# Tuning a nanobody against a Streptomyces antitoxin

The surface this nanobody covers is a helix that mixes hydrophobic and positively charged side chains, together with nearby strands and a loop carrying more positive charge. It belongs to a prevent-host-death family antitoxin from a Streptomyces type II toxin-antitoxin system.

Target sequence, possibly a single domain: METTSGSADDLRSGWSPVLTRVRLKAAHHVVTRHGHAAAVLVPAAWHAQAGGTVTDTITAETAVRGLSDLLDRAQGGEHVAVTHRGKPAAVAVPPEWHAQTTSSAPDDRADTTAQAVTDPT

Starting nanobody: QLQLVESGGGLVQAGGSMRLSCAASGSIINYDMGWHRQAPGKQRELVAAIVFELTYDDDSVKGRFTISRDNTKNTVYLQMNSLKVEDTAVYYCARYDYTPYGTSPYWGQGTQVTVSS

In silico complex, binder last:
């Protein structure tokens, strides 16, 4: 599993590459604000298999225009699905939920934890 | 049934350029489209895509390959510049269908690109 990271400002200016990696490479993308994780964008299929529950669904256009609101919702515990042409593309999830979920299944899902980047390859 | 037909592949020297075309038998206007490649003994990998009407080029080809589309001709293009021997692969056009369970691409038959030193 690929994990990338970027600021909210980076995401605003480069939304398409991030969404493409999440959708087509199954990447997880950590969005930071003031140097702290504010949300993680995860593949919709992974989110469903991990037992996540979506509380709202918005379009990618809406997510970009209201990114601060999206991040506030994720930090408040919401899982917000982002759609493209009416179909799930990504889910914005709380960073703490993501860390707990990826660390609890070391066999299948342990390759994306909140662990240091110095893990050996 | 949708058919995607790639063309424009062949032999090219390293440092050269080549343009691939992908003609669709049906409309591509409301679909995300992409190019993937598969080198011998390797898995098929994403090269470039048009997603949400914006272009993406993968890091492996960043700055060298450009995807474009002509919706009136139902055709997608891949302009490849500064070609390297490691770009040698079969290149596949894709139209992406998305389901609740993931991405389901329709694949073309592929076109061979061979980059010689």
């Amino acid at each position: 599993m690929e994990t990338t990271s970027g600021s909210a400002d980076d995401l605003r200016s480069g939304w398409s590459p991030v969404l493409t990696r999440v959708r087509l490479k199954a990447a997880h993308h950590v969005v930071t604000r003031h140097g702290h994780a504010a949300a993680v964008l995860v593949p919709a299929a992974w989110h469903a298999q991990a037992g996540g529950t979506v509380t709202d669904t918005i379009t990618a256009e809406t997510a970009v225009r209201g990114l601060s609101d999206l991040l506030d919702r994720a930090q408040g515990g919401e899982h917000v699905a982002v759609t493209h042409r009416g179909k799930p593309a990504a889910v914005a999830v709380p960073p703490e939920w993501h860390a707990q979920t990826t660390s609890s299944a070391p066999d299948d899902r342990a390759d994306t934890t909140a662990q240091a980047v110095t893990d050996p390859t | 049934q949708l058919q995607l037909v790639e063309s424009g592949g062949g032999l090219v020297q390293a440092g050269g350029s080549m343009r691939l075309s992908c003609a669709a038998s049906g409309s591509i206007i409301n679909y995300d489209m992409g190019w993937h490649r598969q080198a011998p003994g390797k898995q098929r990998e994403l090269v470039a895509a048009i997603v949400f009407e914006l272009t993406y080029d993968d890091d492996s080809v960043k700055g060298r390959f450009t995807i474009s589309r002509d919706n009136t001709k139902n055709t997608v293009y891949l302009q490849m510049n500064s070609l390297k021997v490691e770009d040698t692969a079969v290149y596949y056009c894709a139209r992406y269908d998305y389901t609740p369970y993931g991405t389901s691409p329709y694949w073309g038959q592929g076109t061979q690109v061979t980059v010689s030193s």

At the start, the binder's CDR2 loop lies against the helix around target T20, and its CDR3 loop covers target R23 and L24. Binder D32, E53, D58 and D59 form salt bridges with target R23, R85, K25 and R21, respectively.

All structures and binding changes here come from computer prediction, not from lab measurements. Each candidate adds one mutation to the template, meaning the best design so far, and is compared with it.

## Y96F

Q: Does Y96F compromise predicted binding relative to the starting template?

A: Yes, it does. Binder Y96, in CDR3, rests against target L24. Phenylalanine keeps the ring and drops only the hydroxyl, yet the candidate cannot be placed reliably on the target. The hydroxyl may matter, though the contact with leucine does not explain why. The template keeps Y96.

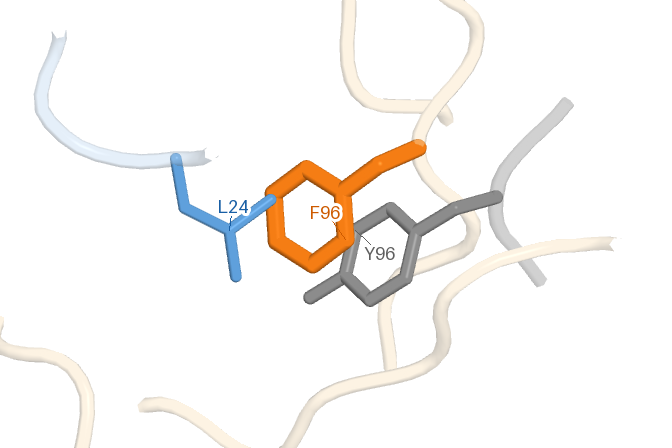
Y96F beside target L24, with the old side chain in gray, the new one in orange and the target in blue. These views use one predicted model apiece and draw its polar contacts as dashes; the text follows the consensus of the predictions, so the two can differ.

## L54T

Q: Consider L54T. Does it raise, lower or preserve predicted binding?

A: It raises it greatly. In CDR2, binder L54 leans on target S16, whereas threonine forms a hydrogen bond with it. The binder also shifts, and its F52 trades contact with target A60 for S16. A small, polar side chain plausibly suits this serine better than a larger, oily one. L54T joins the template.

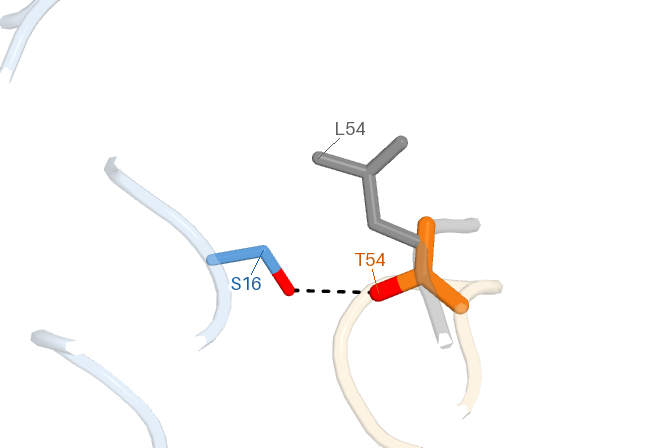
L54T beside target S16.

## D32Q

Q: Is the D32Q candidate expected to bind less well than the template?

A: Yes, far less well. In the new template, binder D32 in CDR1 forms salt bridges with target R23 and R85. Glutamine is longer and uncharged, and no dependable binding arrangement emerges with it. Losing a negative charge between arginines is a likely cause. D32 stays.

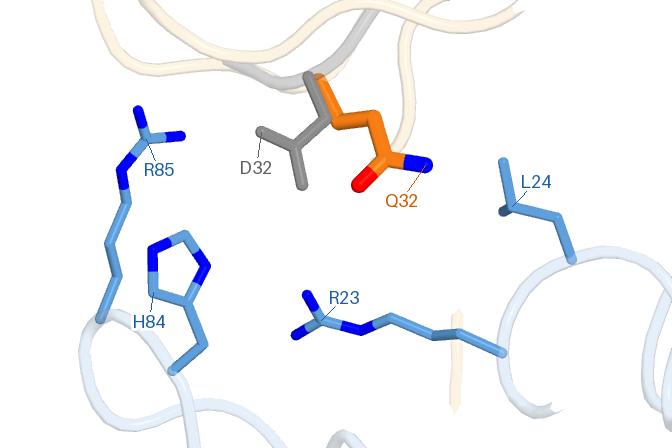
D32Q laid onto the template's pose, with target R23, L24, H84 and R85.

## F52H

Q: Is F52H favorable or unfavorable for modelled binding?

A: Unfavorable. Binder F52, in CDR2, nestles among target W15, S16, L19, R23, H84 and A89. Histidine lies against target R85 instead, and the shifted binder loses the salt bridge from its E53 to that arginine. A new backbone hydrogen bond between binder Y101 and target A45 does not make up the difference. The smaller, more polar ring probably fills the pocket poorly, and F52 remains.

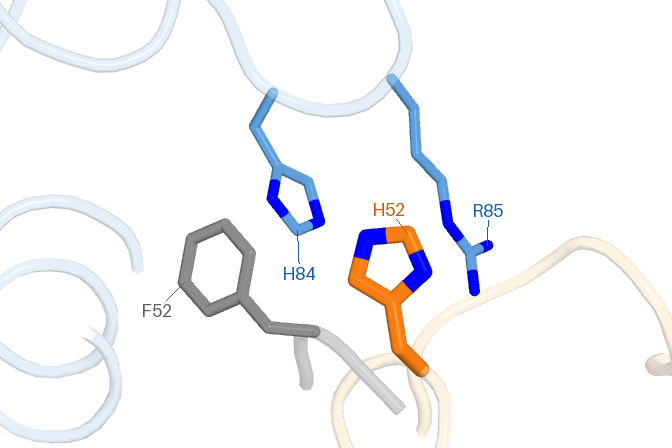
F52H with target H84 and R85, the old binder laid onto the new pose.

## Y56N

Q: Does Y56N compromise computed binding relative to the template?

A: Yes, it weakens it. Binder Y56, in CDR2, spreads across target P17, T20 and R21 and hydrogen bonds to R21. In a shifted pose, asparagine hydrogen bonds to target S16 and T20 and still touches P17, but loses R21. These polar contacts seem a poor substitute for a broad ring on the helix. The template keeps Y56.

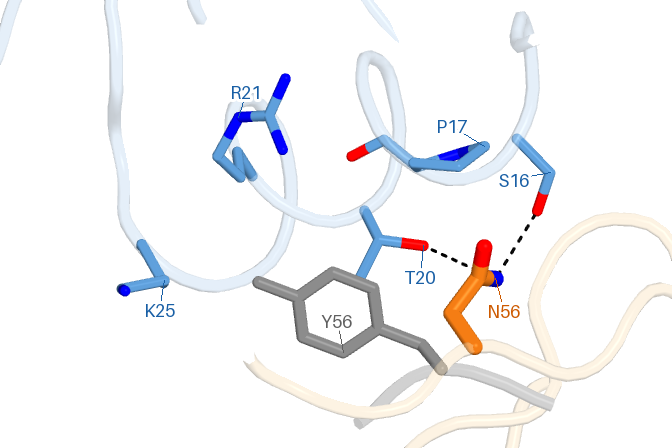
Y56N with target S16, P17, T20, R21 and K25.

## V51L

Q: Take V51L. Does predicted binding rise, fall or hold?

A: It falls. Binder V51, in CDR2, sits against target T20. Leucine is larger, yet only grazes T20 and its surroundings. The binder moves, and its F52 loses target S16, L19 and R23 while gaining R85. The longer side chain may lever its neighbor partly out of the pocket. V51 stays.

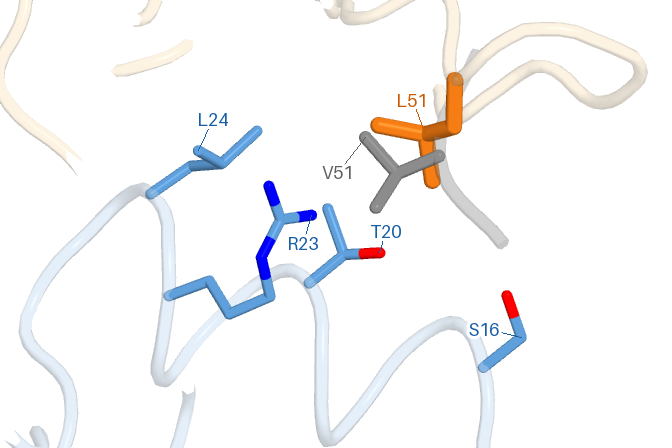
V51L with target S16, T20, R23 and L24.

## Y98H

Q: Is the Y98H candidate predicted to bind less well than the template?

A: Yes, less well. Binder Y98, in CDR3, contacts target R23, L24 and K87. Histidine keeps the basic residues but loses the leucine. As the pose shifts, binder V51 leaves target T20, and binder T103 loses its hydrogen bond to the target R23 backbone. Histidine may be too small or polar for this spot, and it is not carried forward.

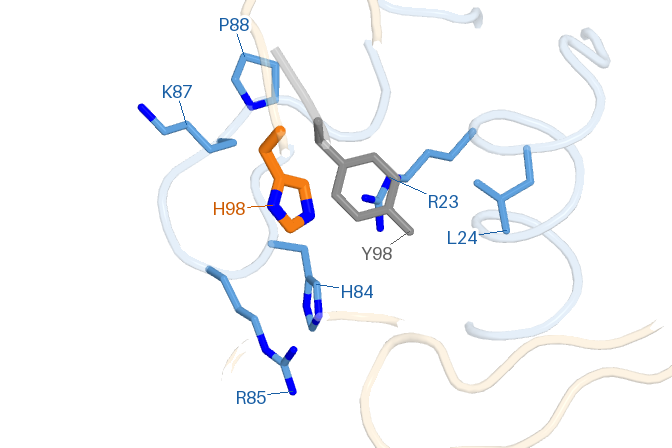
Y98H with target R23, L24, H84, R85, K87 and P88.

## D58W

Q: Does D58W help or hurt modelled binding?

A: It hurts a great deal. Binder D58, in CDR2, makes a salt bridge with target K25. Tryptophan removes the charge and adds considerable bulk, leaving the binder's placement uncertain. Either change could be responsible. The template retains D58.

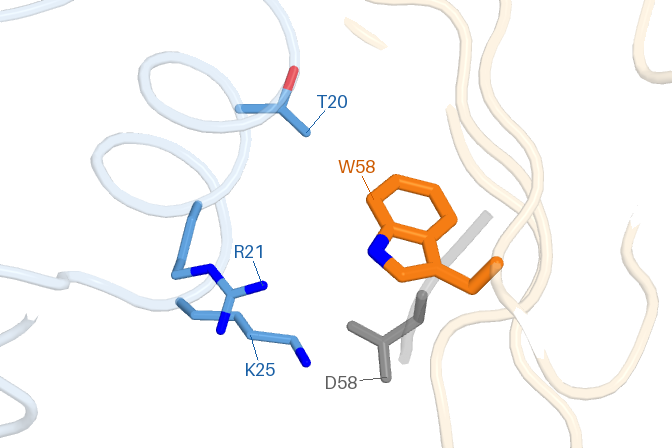
D58W with target T20, R21 and K25.

## F52W

Q: Does F52W compromise predicted binding?

A: Yes, it does. Tryptophan keeps the phenylalanine's contacts with target L19, R23, H84 and A89 and adds R85, but loses W15 and S16. The binder shifts, bringing its Y101 against target A45 and A48 while its V51 leaves target T20 and its T103 loses the hydrogen bond to target R23. Together with F52H, this suggests a pocket best matched to phenylalanine, which stays.

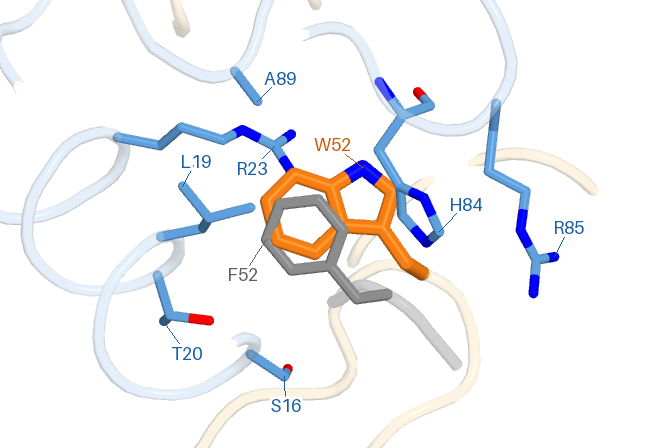
F52W with target S16, L19, T20, R23, H84, R85 and A89.

## T99I

Q: Consider T99I. Does it raise, lower or preserve computed binding?

A: It lowers it. Binder T99, in CDR3, only brushes target P88, and isoleucine only brushes K87, so direct contacts explain little. The pose changes, however: binder Y101 gains contacts, while V51, E53 and T103 lose their interactions with target T20, R85 and R23, respectively. An effect on loop shape is possible. T99 remains.

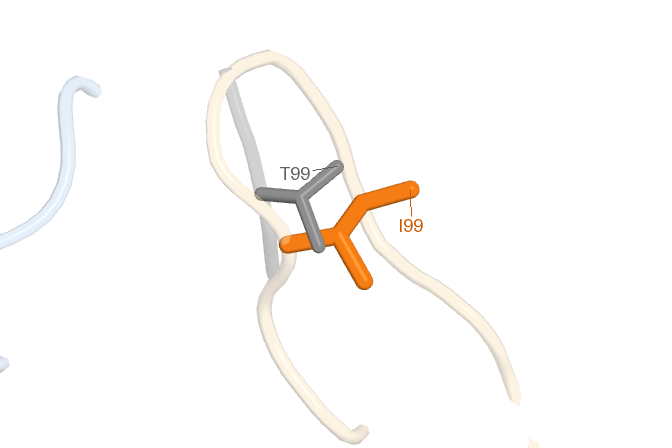
T99I, with no target residue close enough to be drawn.

## A49M

Q: Is the A49M candidate expected to bind less well than the template?

A: Yes, much less well. Binder A49, in CDR2, makes only glancing contact with target L24, and methionine yields no trustworthy complex. A light contact need not mean spare room: the long side chain may crowd the helix or the binder's own residues. The template keeps A49.

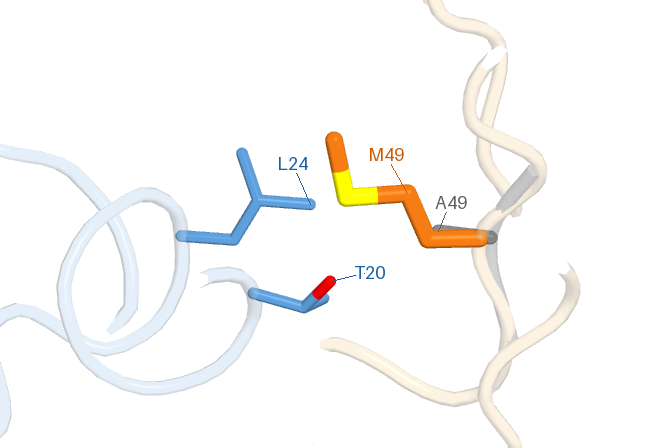
A49M laid onto the template's pose, with target T20 and L24.

## Y56T

Q: Is Y56T favorable or unfavorable for predicted binding?

A: Strongly unfavorable. The mutation removes the binder ring that covers target P17, T20 and R21, and the candidate finds no convincing position. Like asparagine, threonine is probably too short to span this stretch of helix, even though it has a hydroxyl. Y56 stays.

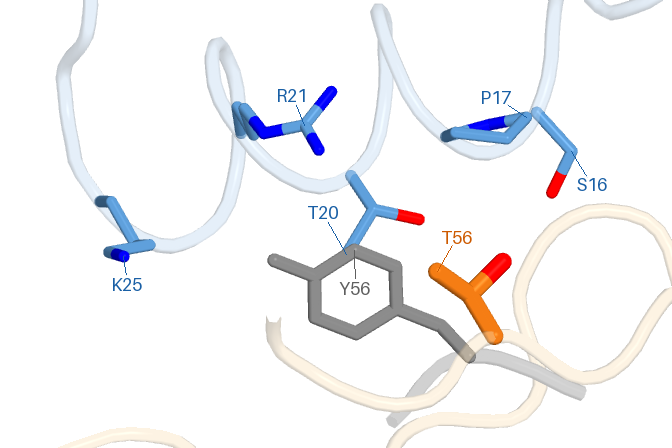
Y56T with target S16, P17, T20, R21 and K25.

## P105F

Q: Does P105F compromise modelled binding relative to the template?

A: No, it improves it. Binder P105, in CDR3, touches target V117, whereas phenylalanine reaches target L24 and A114. Extra hydrophobic cover for L24 is a plausible reason for the gain. Elsewhere, binder P100 meets target P88, binder F52 exchanges target S16 and L19 for R85, and binder D32 loses its salt bridge with target R23. P105F joins L54T in the template.

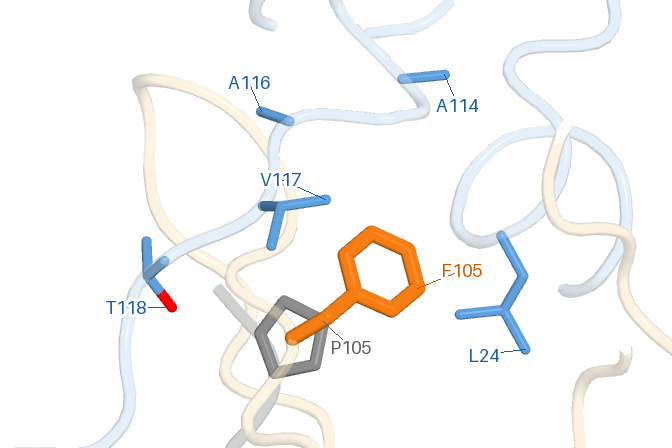
P105F with target L24, A114, A116, V117 and T118.

## Y96D

Q: Take Y96D. Does predicted binding rise, fall or hold?

A: It falls sharply. Binder Y96 still rests on target L24, and with aspartate there is no reliable picture of the complex. A short, charged group is probably a poor partner for leucine. Since phenylalanine also does worse here, both ring and hydroxyl appear useful. Y96 remains.

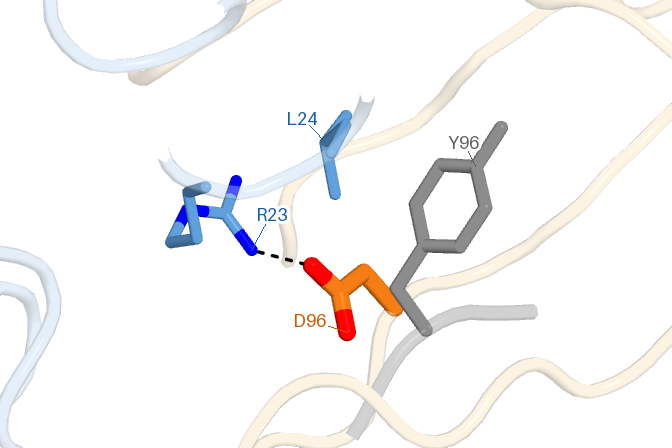
Y96D with target R23 and L24.

## Y98F

Q: Is the Y98F candidate predicted to bind less well than the template?

A: No, it is predicted to bind better. In this template, binder Y98 lies against target R23 and K87, while phenylalanine lies against R23 and L24. Binder F52 also leaves target R85 and settles back against S16, L19 and R23. Given the histidine result, this position seems to prefer a nonpolar ring that reaches L24. Y98F is carried forward.

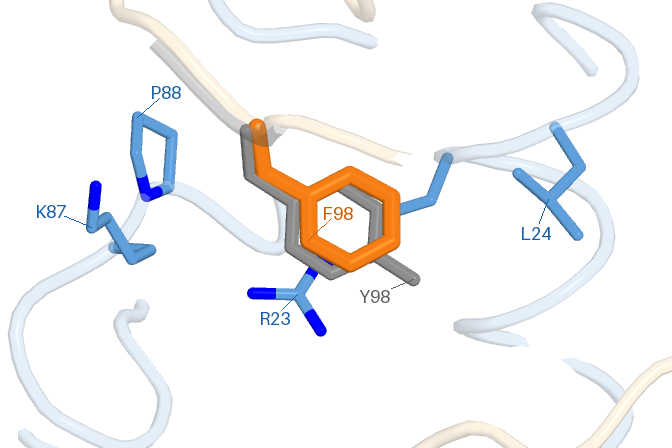
Y98F with target R23, L24, K87 and P88.

## T54F

Q: Does T54F help or hurt computed binding?

A: It hurts. By now binder T54 only skims target S16. Phenylalanine presses against S16 and P17, but the pose shifts: binder V51 loses target T20, and binder F52 slips from target S16 and L19 toward R85. A new salt bridge between binder D32 and target K87 does not compensate. As with leucine, a large hydrophobic group here seems to disturb its neighbors' fit. T54 stays.

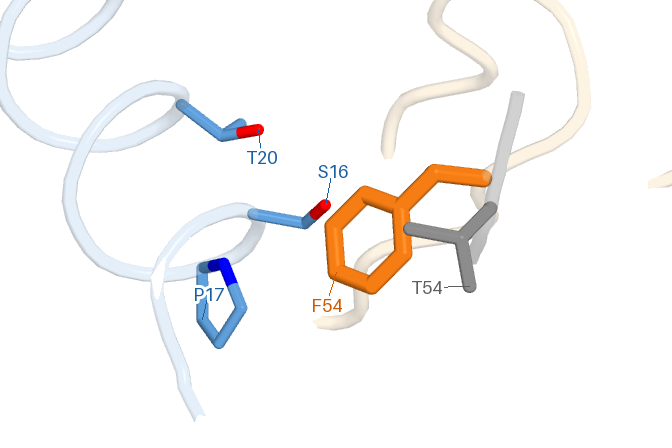
T54F with target S16, P17 and T20.

## L54T, P105F and Y98F together

The best design of the series carries L54T, P105F and Y98F. It is predicted to bind far better than the start, and its interface is modelled with confidence.

Final sequence: QLQLVESGGGLVQAGGSMRLSCAASGSIINYDMGWHRQAPGKQRELVAAIVFETTYDDDSVKGRFTISRDNTKNTVYLQMNSLKVEDTAVYYCARYDFTPYGTSFYWGQGTQVTVSS

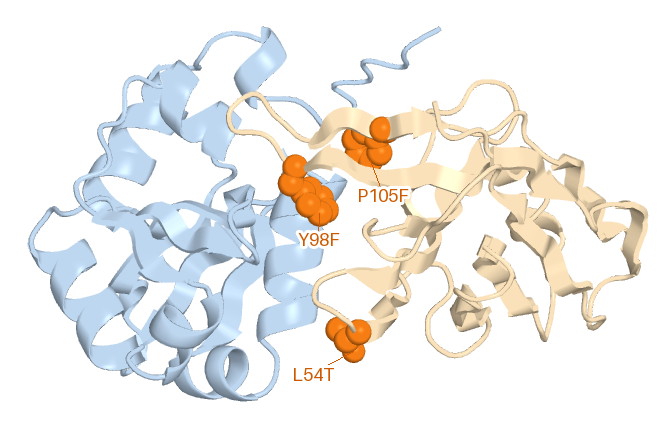
The whole final complex, with the target in pale blue, the binder in pale orange and the side chains that differ from the start as orange spheres.

## What this target wants from a binder

The predictions favor hydrophobic cover around target L24, supplied by binder framework residue L46 and by Y96, F98 and F105 in CDR3. They also favor phenylalanine at binder position 52, in the pocket between helix and strands, and tyrosine at 56, across target P17, T20 and R21. The choice of ring is specific to each site: removing the hydroxyl helps at 98 and hurts at 96.

Around this core, acidic side chains meet the target's positive charges. In the final model, binder E53, D58 and D97 pair with target R85, K25 and K87, respectively. Aspartate is also preferred to glutamine at binder position 32, although its earlier salt bridges are absent from the final interface.

The predictions argue against adding bulk at binder A49, V51 and T54, placing isoleucine at 99 or tryptophan at 52 or 58, and exchanging the interface's aromatic residues for smaller polar ones. They favor compact side chains beside the rings, probably because these let the rings sit closely on the target.